Nanobody variants against bacterial ClpS

Target, the bacterial ATP-dependent Clp protease adapter protein ClpS: MDPIRTRTAGFSAATIAPERTDAPEVEDRAGHDRGWNVVVWNDPVNLMSYVVLVFRRIFGYSEEKATRLMLEVHHEGRSIVSTAPREKAEIDCYTLHRYALWATIERA

Starting nanobody, numbered sequentially along the chain: QVQLVESGGGLVQAGGSLRLSCAASGFTVSEYTMGWYRQAPGKQRELVAAILLLGVAYYGDSVKGRFTISRGNAKNTVYLQMNSLSVEDTAVYYCARKVNVFGSFGSPEAYDYWGQGTQVTVSS

Computed backbone of the complex, before any changes:
């Protein structure tokens, strides 16, 4: 029932190096830290024009970019709408929920 | 304490109109997605209309063009104007507040407070 995920279902490829499990918030070097994807999922009741407005409001995107991402959600079932450091991605995911869209986060 | 109190239901002839009100206390209606659901006897509860943040309204297919949802922010109230009513609109109508922390506005599990409902009966 919880639509918020800090990880993808099945846990996408996580770092398996044992040493890193002892450093709870240490990220890999910049080349390995690609951040977190904010993913919006299609929902039968979503209004396409509303989704565009929300993407523009939350992320400051142009109408063209927001429309492209909305069409990905509609046609592909999901879209990665942003990639950001973990704290930002969690805030963005929460904000999407406040606007009544279904969203999760996953490591990039 | 959060409360939602519906009013304005009653008996109306087919083709008529009613305006439902949902008076809210304990929170500001403009800060939440608010929905109107209805449940007819023997049927599942269905979303009739929702008023989203940014002022956008959603309507179920069976009521588009006939119903209008709105907010009266000065009165902290959500309204449902129902026109061209038919017997199929007979139901208990519920006002509900969506949580901000999960779920789409179409999922009843995403609503944490519900009014007690107001009966609408449309006679032929």
């Amino acid at each position: 029932m919880d639509p918020i995920r800090t990880r993808t279902a099945g846990f996408s490829a996580a770092t398996i190096a044992p040493e890193r499990t002892d450093a709870p918030e240490v990220e890999d070097r910049a080349g390995h830290d690609r951040g977190w994807n904010v993913v919006v999922w299609n929902d039968p009741v979503n209004l396409m024009s509303y989704v565009v407005l929300v993407f523009r409001r939350i992320f400051g995107y142009s109408e063209e970019k927001a429309t492209r991402l909305m069409l990905e959600v509609h046609h592909e079932g999901r879209s990665i709408v942003s990639t950001a450091p973990r704290e930002k991605a969690e805030i963005d995911c929460y904000t999407l929920h406040r606007y009544a869209l279904w969203a999760t986060i996953e490591r990039a | 304490q959060v409360q939602l109190v519906e009013s304005g239901g009653g008996l109306v002839q087919a083709g008529g109109s009613l305006r439902l009100s949902c008076a809210a206390s304990g929170f500001t209606v403009s800060e939440y997605t608010m929905g109107w659901y209805r449940q007819a006897p023997g049927k599942q509860r269905e979303l009739v209309a929702a008023i989203l943040l940014l002022g956008v309204a959603y309507y179920g297919d069976s009521v588009k063009g006939r119903f209008t949802i709105s907010r009266g922010n000065a009165k902290n109230t959500v309204y449902l104007q129902m026109n061209s009513l038919s017997v199929e609109d007979t139901a208990v109508y519920y006002c509900a507040r969506k949580v901000n922390v999960f779920g789409s506005f179409g999922s009843p599990e995403a609503y944490d407070y519900w009014g007690q409902g107001t009966q609408v009966t449309v006679s032929s």

All structures and binding outcomes here were predictions drawn from modelled interfaces, not measurements.

1. The starting nanobody served as the reference. A variant with proline in place of Asn100 and glycine in place of Ser104, both in CDR3, scored about level with it. Pro100 still lay against target Arg98 but, lacking an amide hydrogen, lost the backbone hydrogen bond to it. Gly104 gave up serine's hydrogen bond to target Asp43. The pose shifted: binder Phe105 gained a backbone hydrogen bond with target Ala100, and binder Leu53 left target Arg98. Gains and losses may have cancelled, and neither replacement was kept.

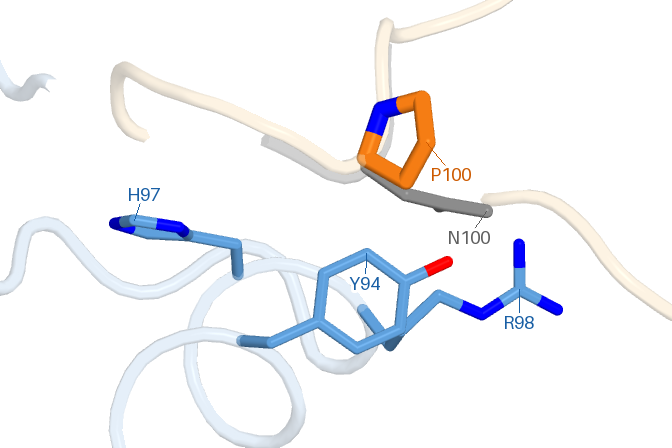
Proline (orange) in place of Asn100 (gray), with target Tyr94, His97 and Arg98 (blue) and the old binder laid onto the new pose. The close-ups each come from a single predicted structure, whose polar contacts are dashed; the discussion ignores those that don't recur across predictions.

2. Tyrosine in place of Leu54 and tryptophan in place of Tyr58, both in CDR2, were predicted to diminish binding greatly. Leu54 had rested on the target's helical residues Tyr50, Leu53 and Tyr99, and Tyr58 on its loop residues Val45 and Leu47. The variant could not be placed reliably. Larger rings may have crowded this hydrophobic surface, though the replacements could not be judged separately.

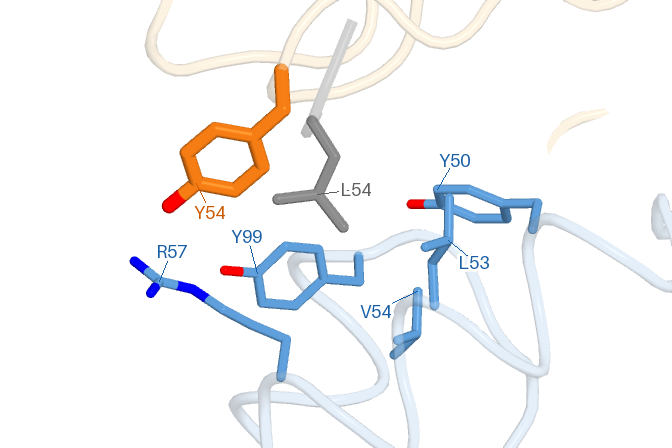
Tyrosine in place of Leu54, overlaid on the reference pose near target Tyr50, Leu53, Val54, Arg57 and Tyr99.

3. With tryptophan in place of Glu31 in CDR1 and glycine in place of Ser104, the variant scored below the reference. The Glu31 backbone had hydrogen-bonded to target Arg98, and Ser104 to target Asp43. No dependable pose emerged to show what succeeded those bonds or which replacement was responsible.

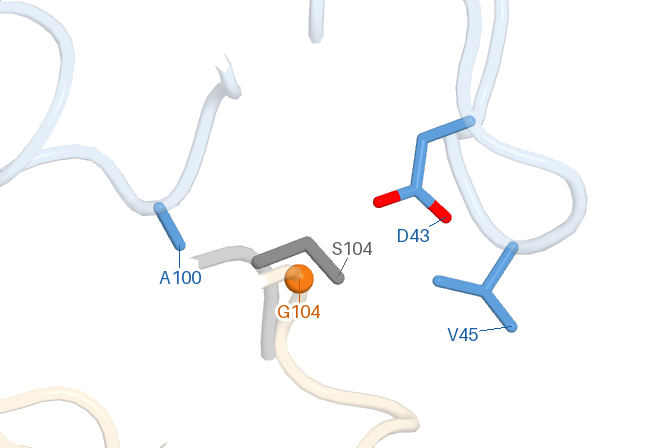
Glycine in place of Ser104, overlaid on the reference pose near target Asp43, Val45 and Ala100.

4. A variant carrying tryptophan in place of Val56 and valine in place of Tyr58 was expected to be a much weaker binder. In the reference, Val56 met target Tyr50, while Tyr58 covered target Val45 and Leu47. The new binding mode was uncertain. Added bulk at one CDR2 position, lost reach at the other, or both could have spoiled the fit.

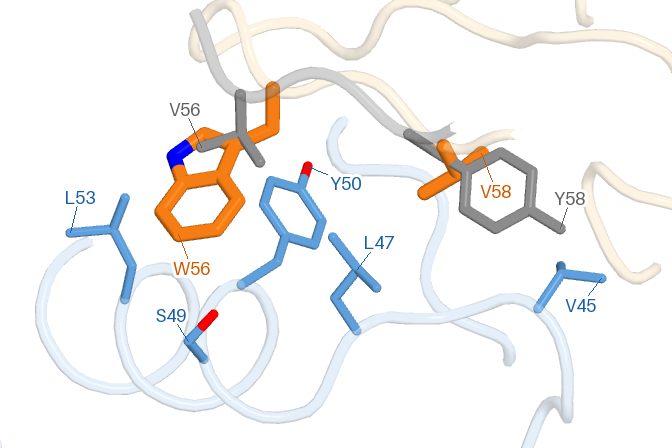
Tryptophan in place of Val56 and valine in place of Tyr58, with target Val45, Leu47, Ser49, Tyr50 and Leu53.

5. Aspartate in place of Glu31 was predicted to be neutral. The shorter side chain kept the negative charge, but the backbone hydrogen bond to target Arg98 gave way to a glancing contact. That bond therefore seemed to contribute little, and the reference kept Glu31.

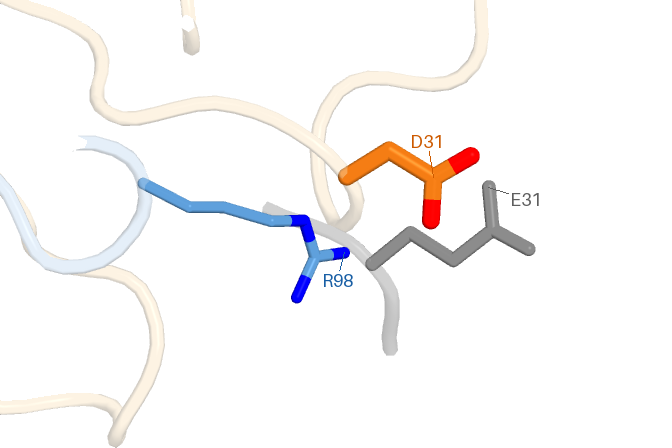
Aspartate in place of Glu31, beside target Arg98.

6. Glycine in place of Ser104, on its own, was predicted to boost binding, and this variant became the reference. Serine's hydrogen bond to target Asp43 disappeared, and Gly104 only grazed target Asp43, Ala100, Leu101 and Trp102. However, binder Phe105 gained a backbone-to-backbone hydrogen bond with target Ala100, perhaps because glycine let the loop settle differently. By comparison, Pro100 in variant 1 appeared to have cancelled this benefit, and Trp31 in variant 3 to have outweighed it.

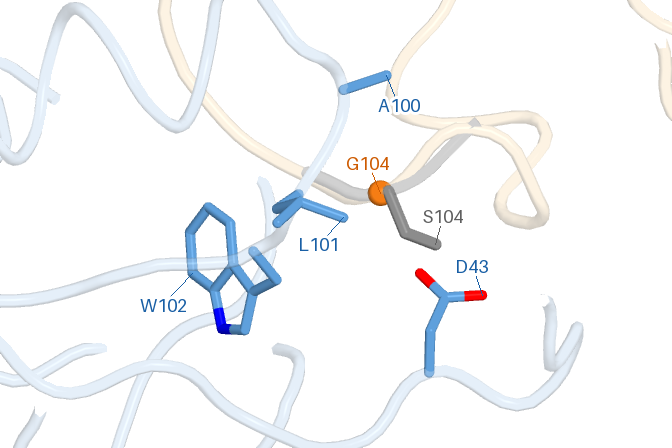
Glycine in place of Ser104, with target Asp43, Ala100, Leu101 and Trp102 and the old binder laid onto the new pose.

7. Phenylalanine in place of Gly104, together with leucine in place of Phe105, scored above the reference, and both were carried forward. Where glycine had made little contact, Phe104 lay against target Trp41, Asn42, Asp43, Pro44 and Trp102. Phe105 had touched target Val45 and Ala100 and bonded to the Ala100 backbone; Leu105 instead met target Leu47 and made a backbone hydrogen bond to target Asp43. An aromatic ring suits a surface of tryptophan and proline, which plausibly helped, but the gain could be assigned only to the pair.

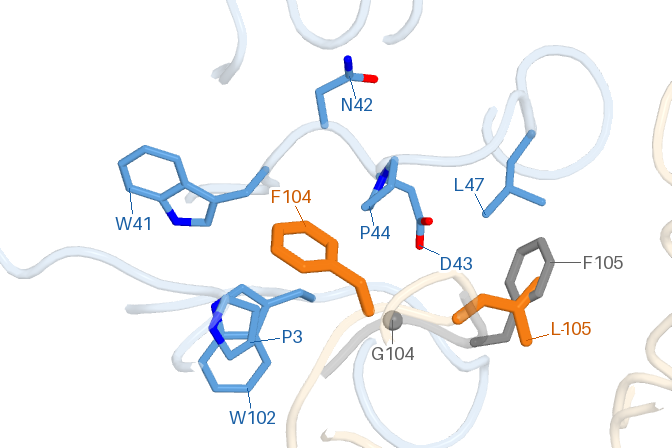
Phenylalanine in place of Gly104 and leucine in place of Phe105, with target Trp41, Asn42, Asp43, Pro44, Leu47 and Trp102.

8. Glutamate in place of Leu53 in CDR2 was predicted to be strongly deleterious. The leucine had leaned on target Arg98, and although glutamate can pair with arginine, the variant found no convincing pose. The position may have needed nonpolar contact with the arginine more than a charge that is costly to strip of water.

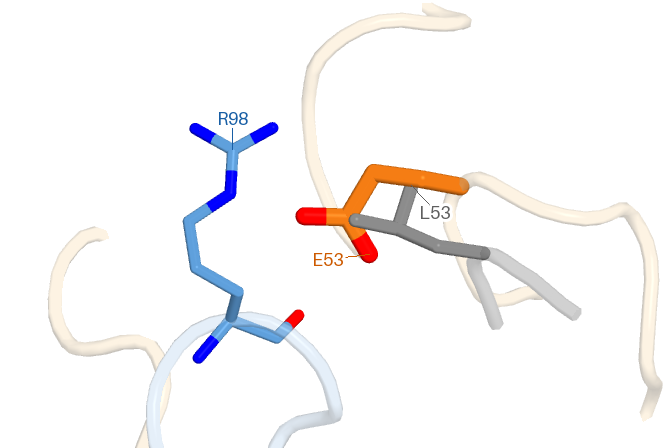
Glutamate in place of binder Leu53, overlaid on the reference pose beside target Arg98.

9. Tyrosine in place of Leu54, this time alone, scored far below the reference. Leu54 had sat against target Tyr99, and the variant's contacts could not be assigned with confidence. As variant 2 had hinted, a long, rigid ring with a polar tip probably fitted poorly against the target's helices.

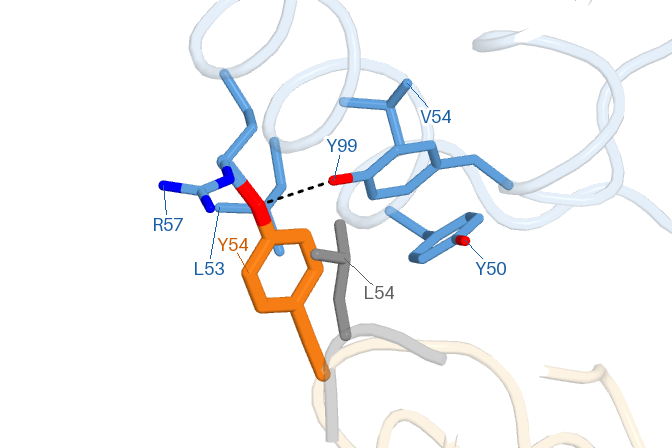
Tyrosine in place of Leu54, with target Tyr50, Leu53, Val54, Arg57 and Tyr99.

10. Phenylalanine in place of Gly106 in CDR3 was predicted to diminish binding sharply. The glycine backbone had hydrogen-bonded to target Asp43, and no trustworthy complex was obtained after the replacement. There may have been no room for a ring, or the loop may have needed backbone angles that favor glycine.

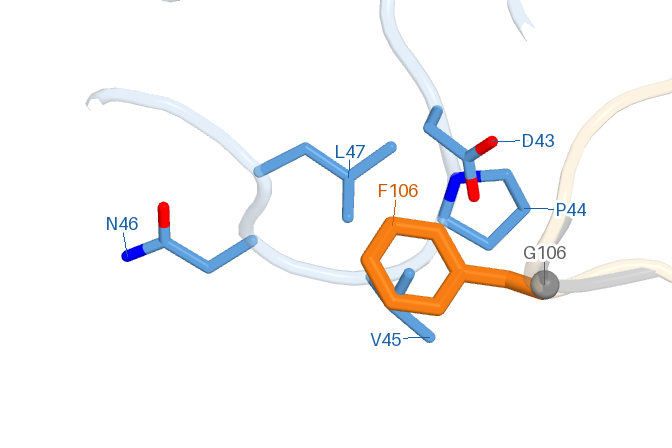
Phenylalanine in place of Gly106, overlaid on the reference pose near target Asp43, Pro44, Val45, Asn46 and Leu47.

11. With isoleucine in place of Gly103, the nanobody was expected to be a far weaker binder. This CDR3 glycine had only brushed target Ala100, Leu101 and Trp102, and the variant's pose was unresolved. Such light contacts did not explain the loss; a branched side chain might have distorted the loop next to binder Phe104.

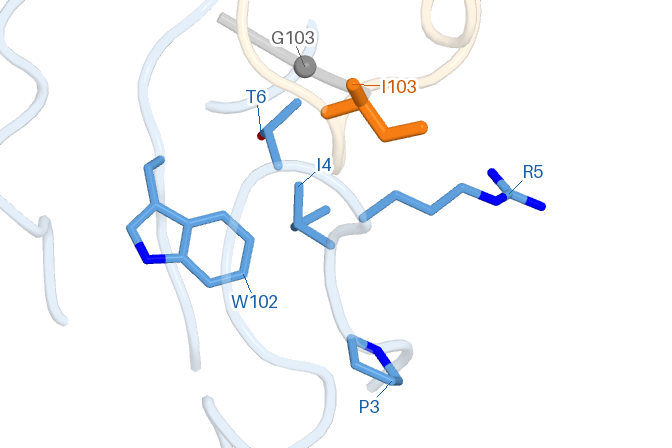
Isoleucine in place of Gly103, with target Pro3, Ile4, Arg5, Thr6 and Trp102.

12. Phenylalanine in place of Leu52 in CDR2 scored far below the reference. Leu52 had pressed against target Tyr50, but the variant gave no reliable pose in which to look for ring stacking. Both side chains are hydrophobic, so size or shape was the likelier problem.

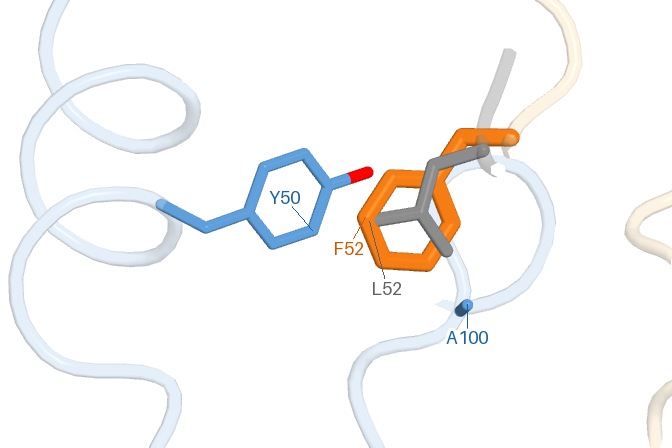
Phenylalanine in place of Leu52, overlaid on the reference pose near target Tyr50 and Ala100.

13. Methionine in place of Phe102 in CDR3 was predicted to be highly deleterious. Met102 kept the contact with target Trp102 and added target His97, but the pose moved. Binder Phe104 lost target Trp41 and Asn42, and binder Gly106 lost its bond to target Asp43, although binder Leu105 reached target Val45. The Phe102 ring may have braced the loop so that Phe104 could seat fully.

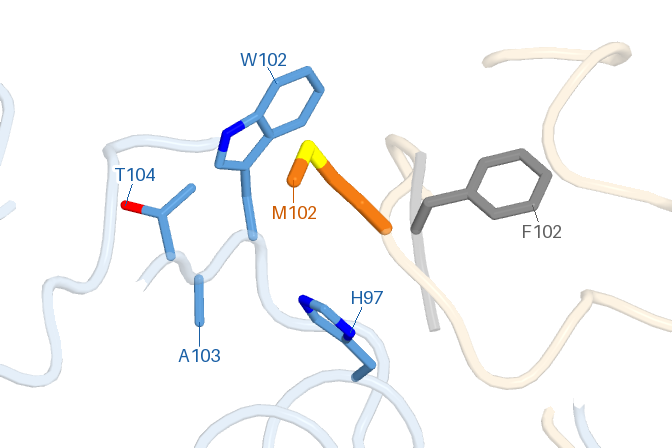
Methionine in place of Phe102, with target His97, Trp102, Ala103 and Thr104 and the old binder laid onto the new pose.

14. Methionine in place of Leu105 gave a variant expected to be a much weaker binder. The backbone hydrogen bond to target Asp43 survived, but the side chain left target Leu47 for Val45 and Ala100, the partners Phe105 once had. Binder Leu54 also picked up target Val54. Losing Leu47 and having to order a more flexible chain may both have been costly, though the contacts did not fully account for so large a drop.

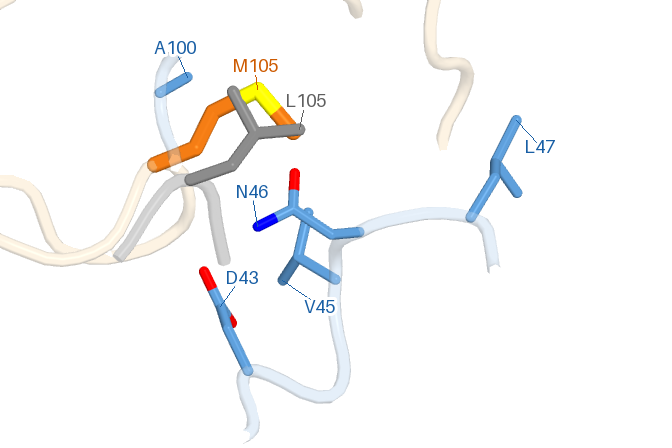
Methionine in place of Leu105, with target Asp43, Val45, Asn46, Leu47 and Ala100.

15. Glutamate in place of Tyr58 was predicted to diminish binding severely. The tyrosine had covered target Val45 and Leu47, a nonpolar patch ill suited to a carboxylate, and the variant had no well-defined pose. Tryptophan and valine here had also accompanied large losses, consistent with a preference for tyrosine's shape, although neither was tried alone.

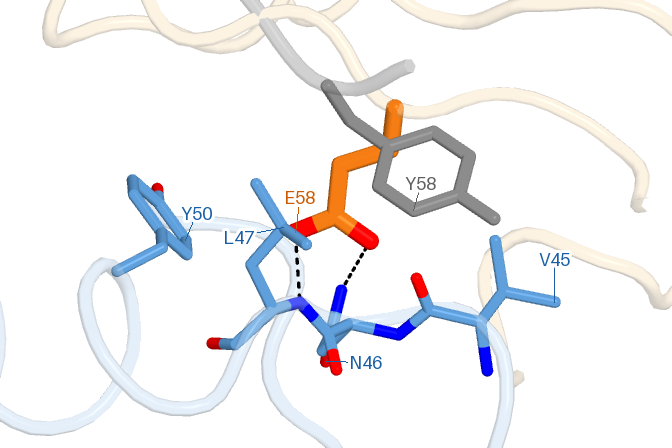
Glutamate in place of Tyr58, with target Val45, Asn46, Leu47 and Tyr50.

16. Serine in place of Lys98, at the base of CDR3, scored far below the reference. The lysine had lain against target Ala100, and in the starting design it had also hydrogen-bonded to the backbone of target His97. Serine was probably too short to span that gap, but the modelled complex was too uncertain to confirm it.

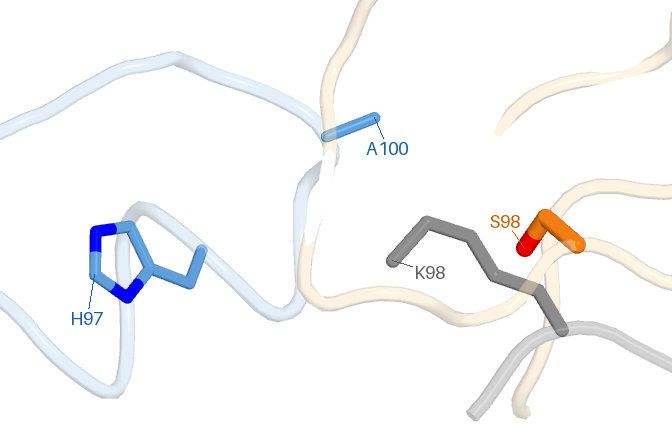
Serine in place of Lys98, with target His97 and Ala100.

17. Threonine in place of Val101 in CDR3 was predicted to be beneficial, and the variant became the reference. Both residues made the same backbone hydrogen bond to target His97. Elsewhere, binder Leu105 gained target Val45 while keeping Leu47, and binder Gly106 lost its bond to target Asp43. The contacts at position 101 did not explain the gain; a similarly shaped but more polar side chain may have subtly adjusted the loop.

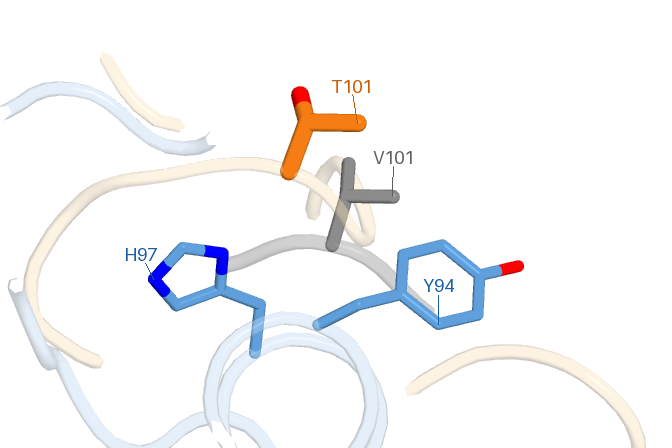
Threonine in place of Val101, with target Tyr94 and His97.

18. Proline in place of Asn100, now alone, scored below the reference and was not kept. Like asparagine, it rested on target Arg98, but the pose changed. Binder Glu31 and Gly106 regained backbone hydrogen bonds to target Arg98 and Asp43, respectively, while binder Lys98 left target Ala100 and binder Leu105 left target Val45. Proline's rigidity seemed to cost more in packing than those bonds returned, in keeping with its apparent penalty in variant 1.

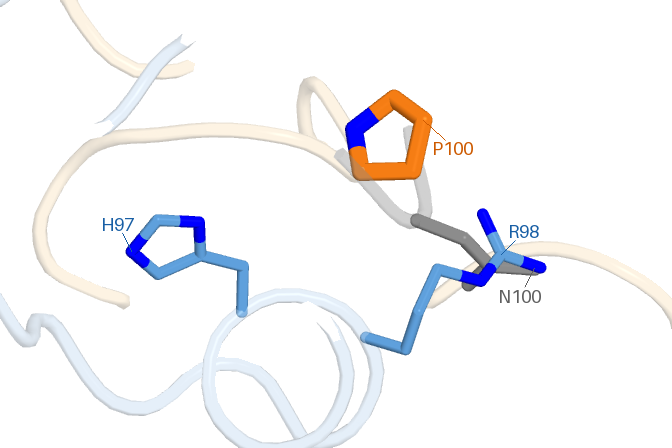
Proline in place of Asn100, with target His97 and Arg98.

The best design was variant 17, which carried threonine in place of Val101, phenylalanine in place of Ser104 and leucine in place of Phe105. It scored far above the starting nanobody, and its interface was predicted with confidence.

Final sequence: QVQLVESGGGLVQAGGSLRLSCAASGFTVSEYTMGWYRQAPGKQRELVAAILLLGVAYYGDSVKGRFTISRGNAKNTVYLQMNSLSVEDTAVYYCARKVNTFGFLGSPEAYDYWGQGTQVTVSS

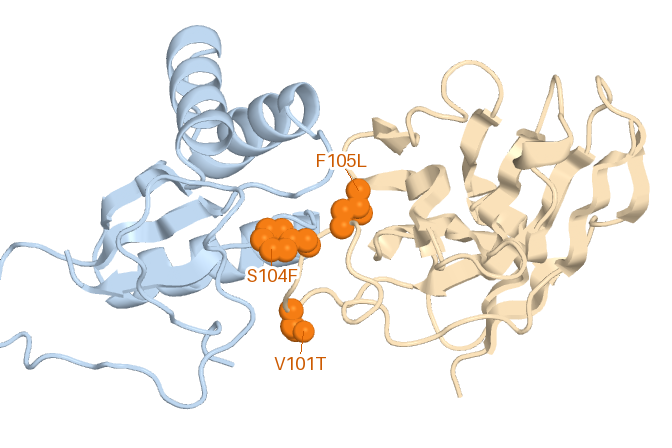
The final complex, with ClpS in pale blue, the nanobody in pale orange and the side chains that differ from the start as orange spheres.

The predictions favored closely fitted, largely hydrophobic contact from CDR2 and CDR3. In CDR2, that meant aliphatic side chains against the target's helices: binder Leu52 and Val56 on target Tyr50, binder Leu53 on target Tyr99, and binder Leu54 among target Leu53, Val54, Arg57 and Tyr99. Binder Tyr58 supplied a ring over target Val45 and Leu47.

In CDR3, they favored an aromatic Phe102 on target Trp102, and the pairing of Phe104, across target Trp41 to Pro44 and Trp102, with Leu105, which covered target Val45 and Leu47 and bonded through its backbone to Asp43. They also preferred a long Lys98 reaching target Ala100, Asn100 beside target Arg98, a small polar Thr101 at target His97, and glycine at binder positions 103 and 106.

The predictions disfavored larger rings at binder positions 52 and 54, glutamate at 53 or 58, serine at 98, proline at 100, methionine at 102 or 105, bulk at 103 or 106, and apparently tryptophan at 31. Hydrogen bonds from binder positions 31, 104 and 106 appeared expendable, so preserving snug packing and the shape of CDR3 looked more valuable than keeping every polar contact.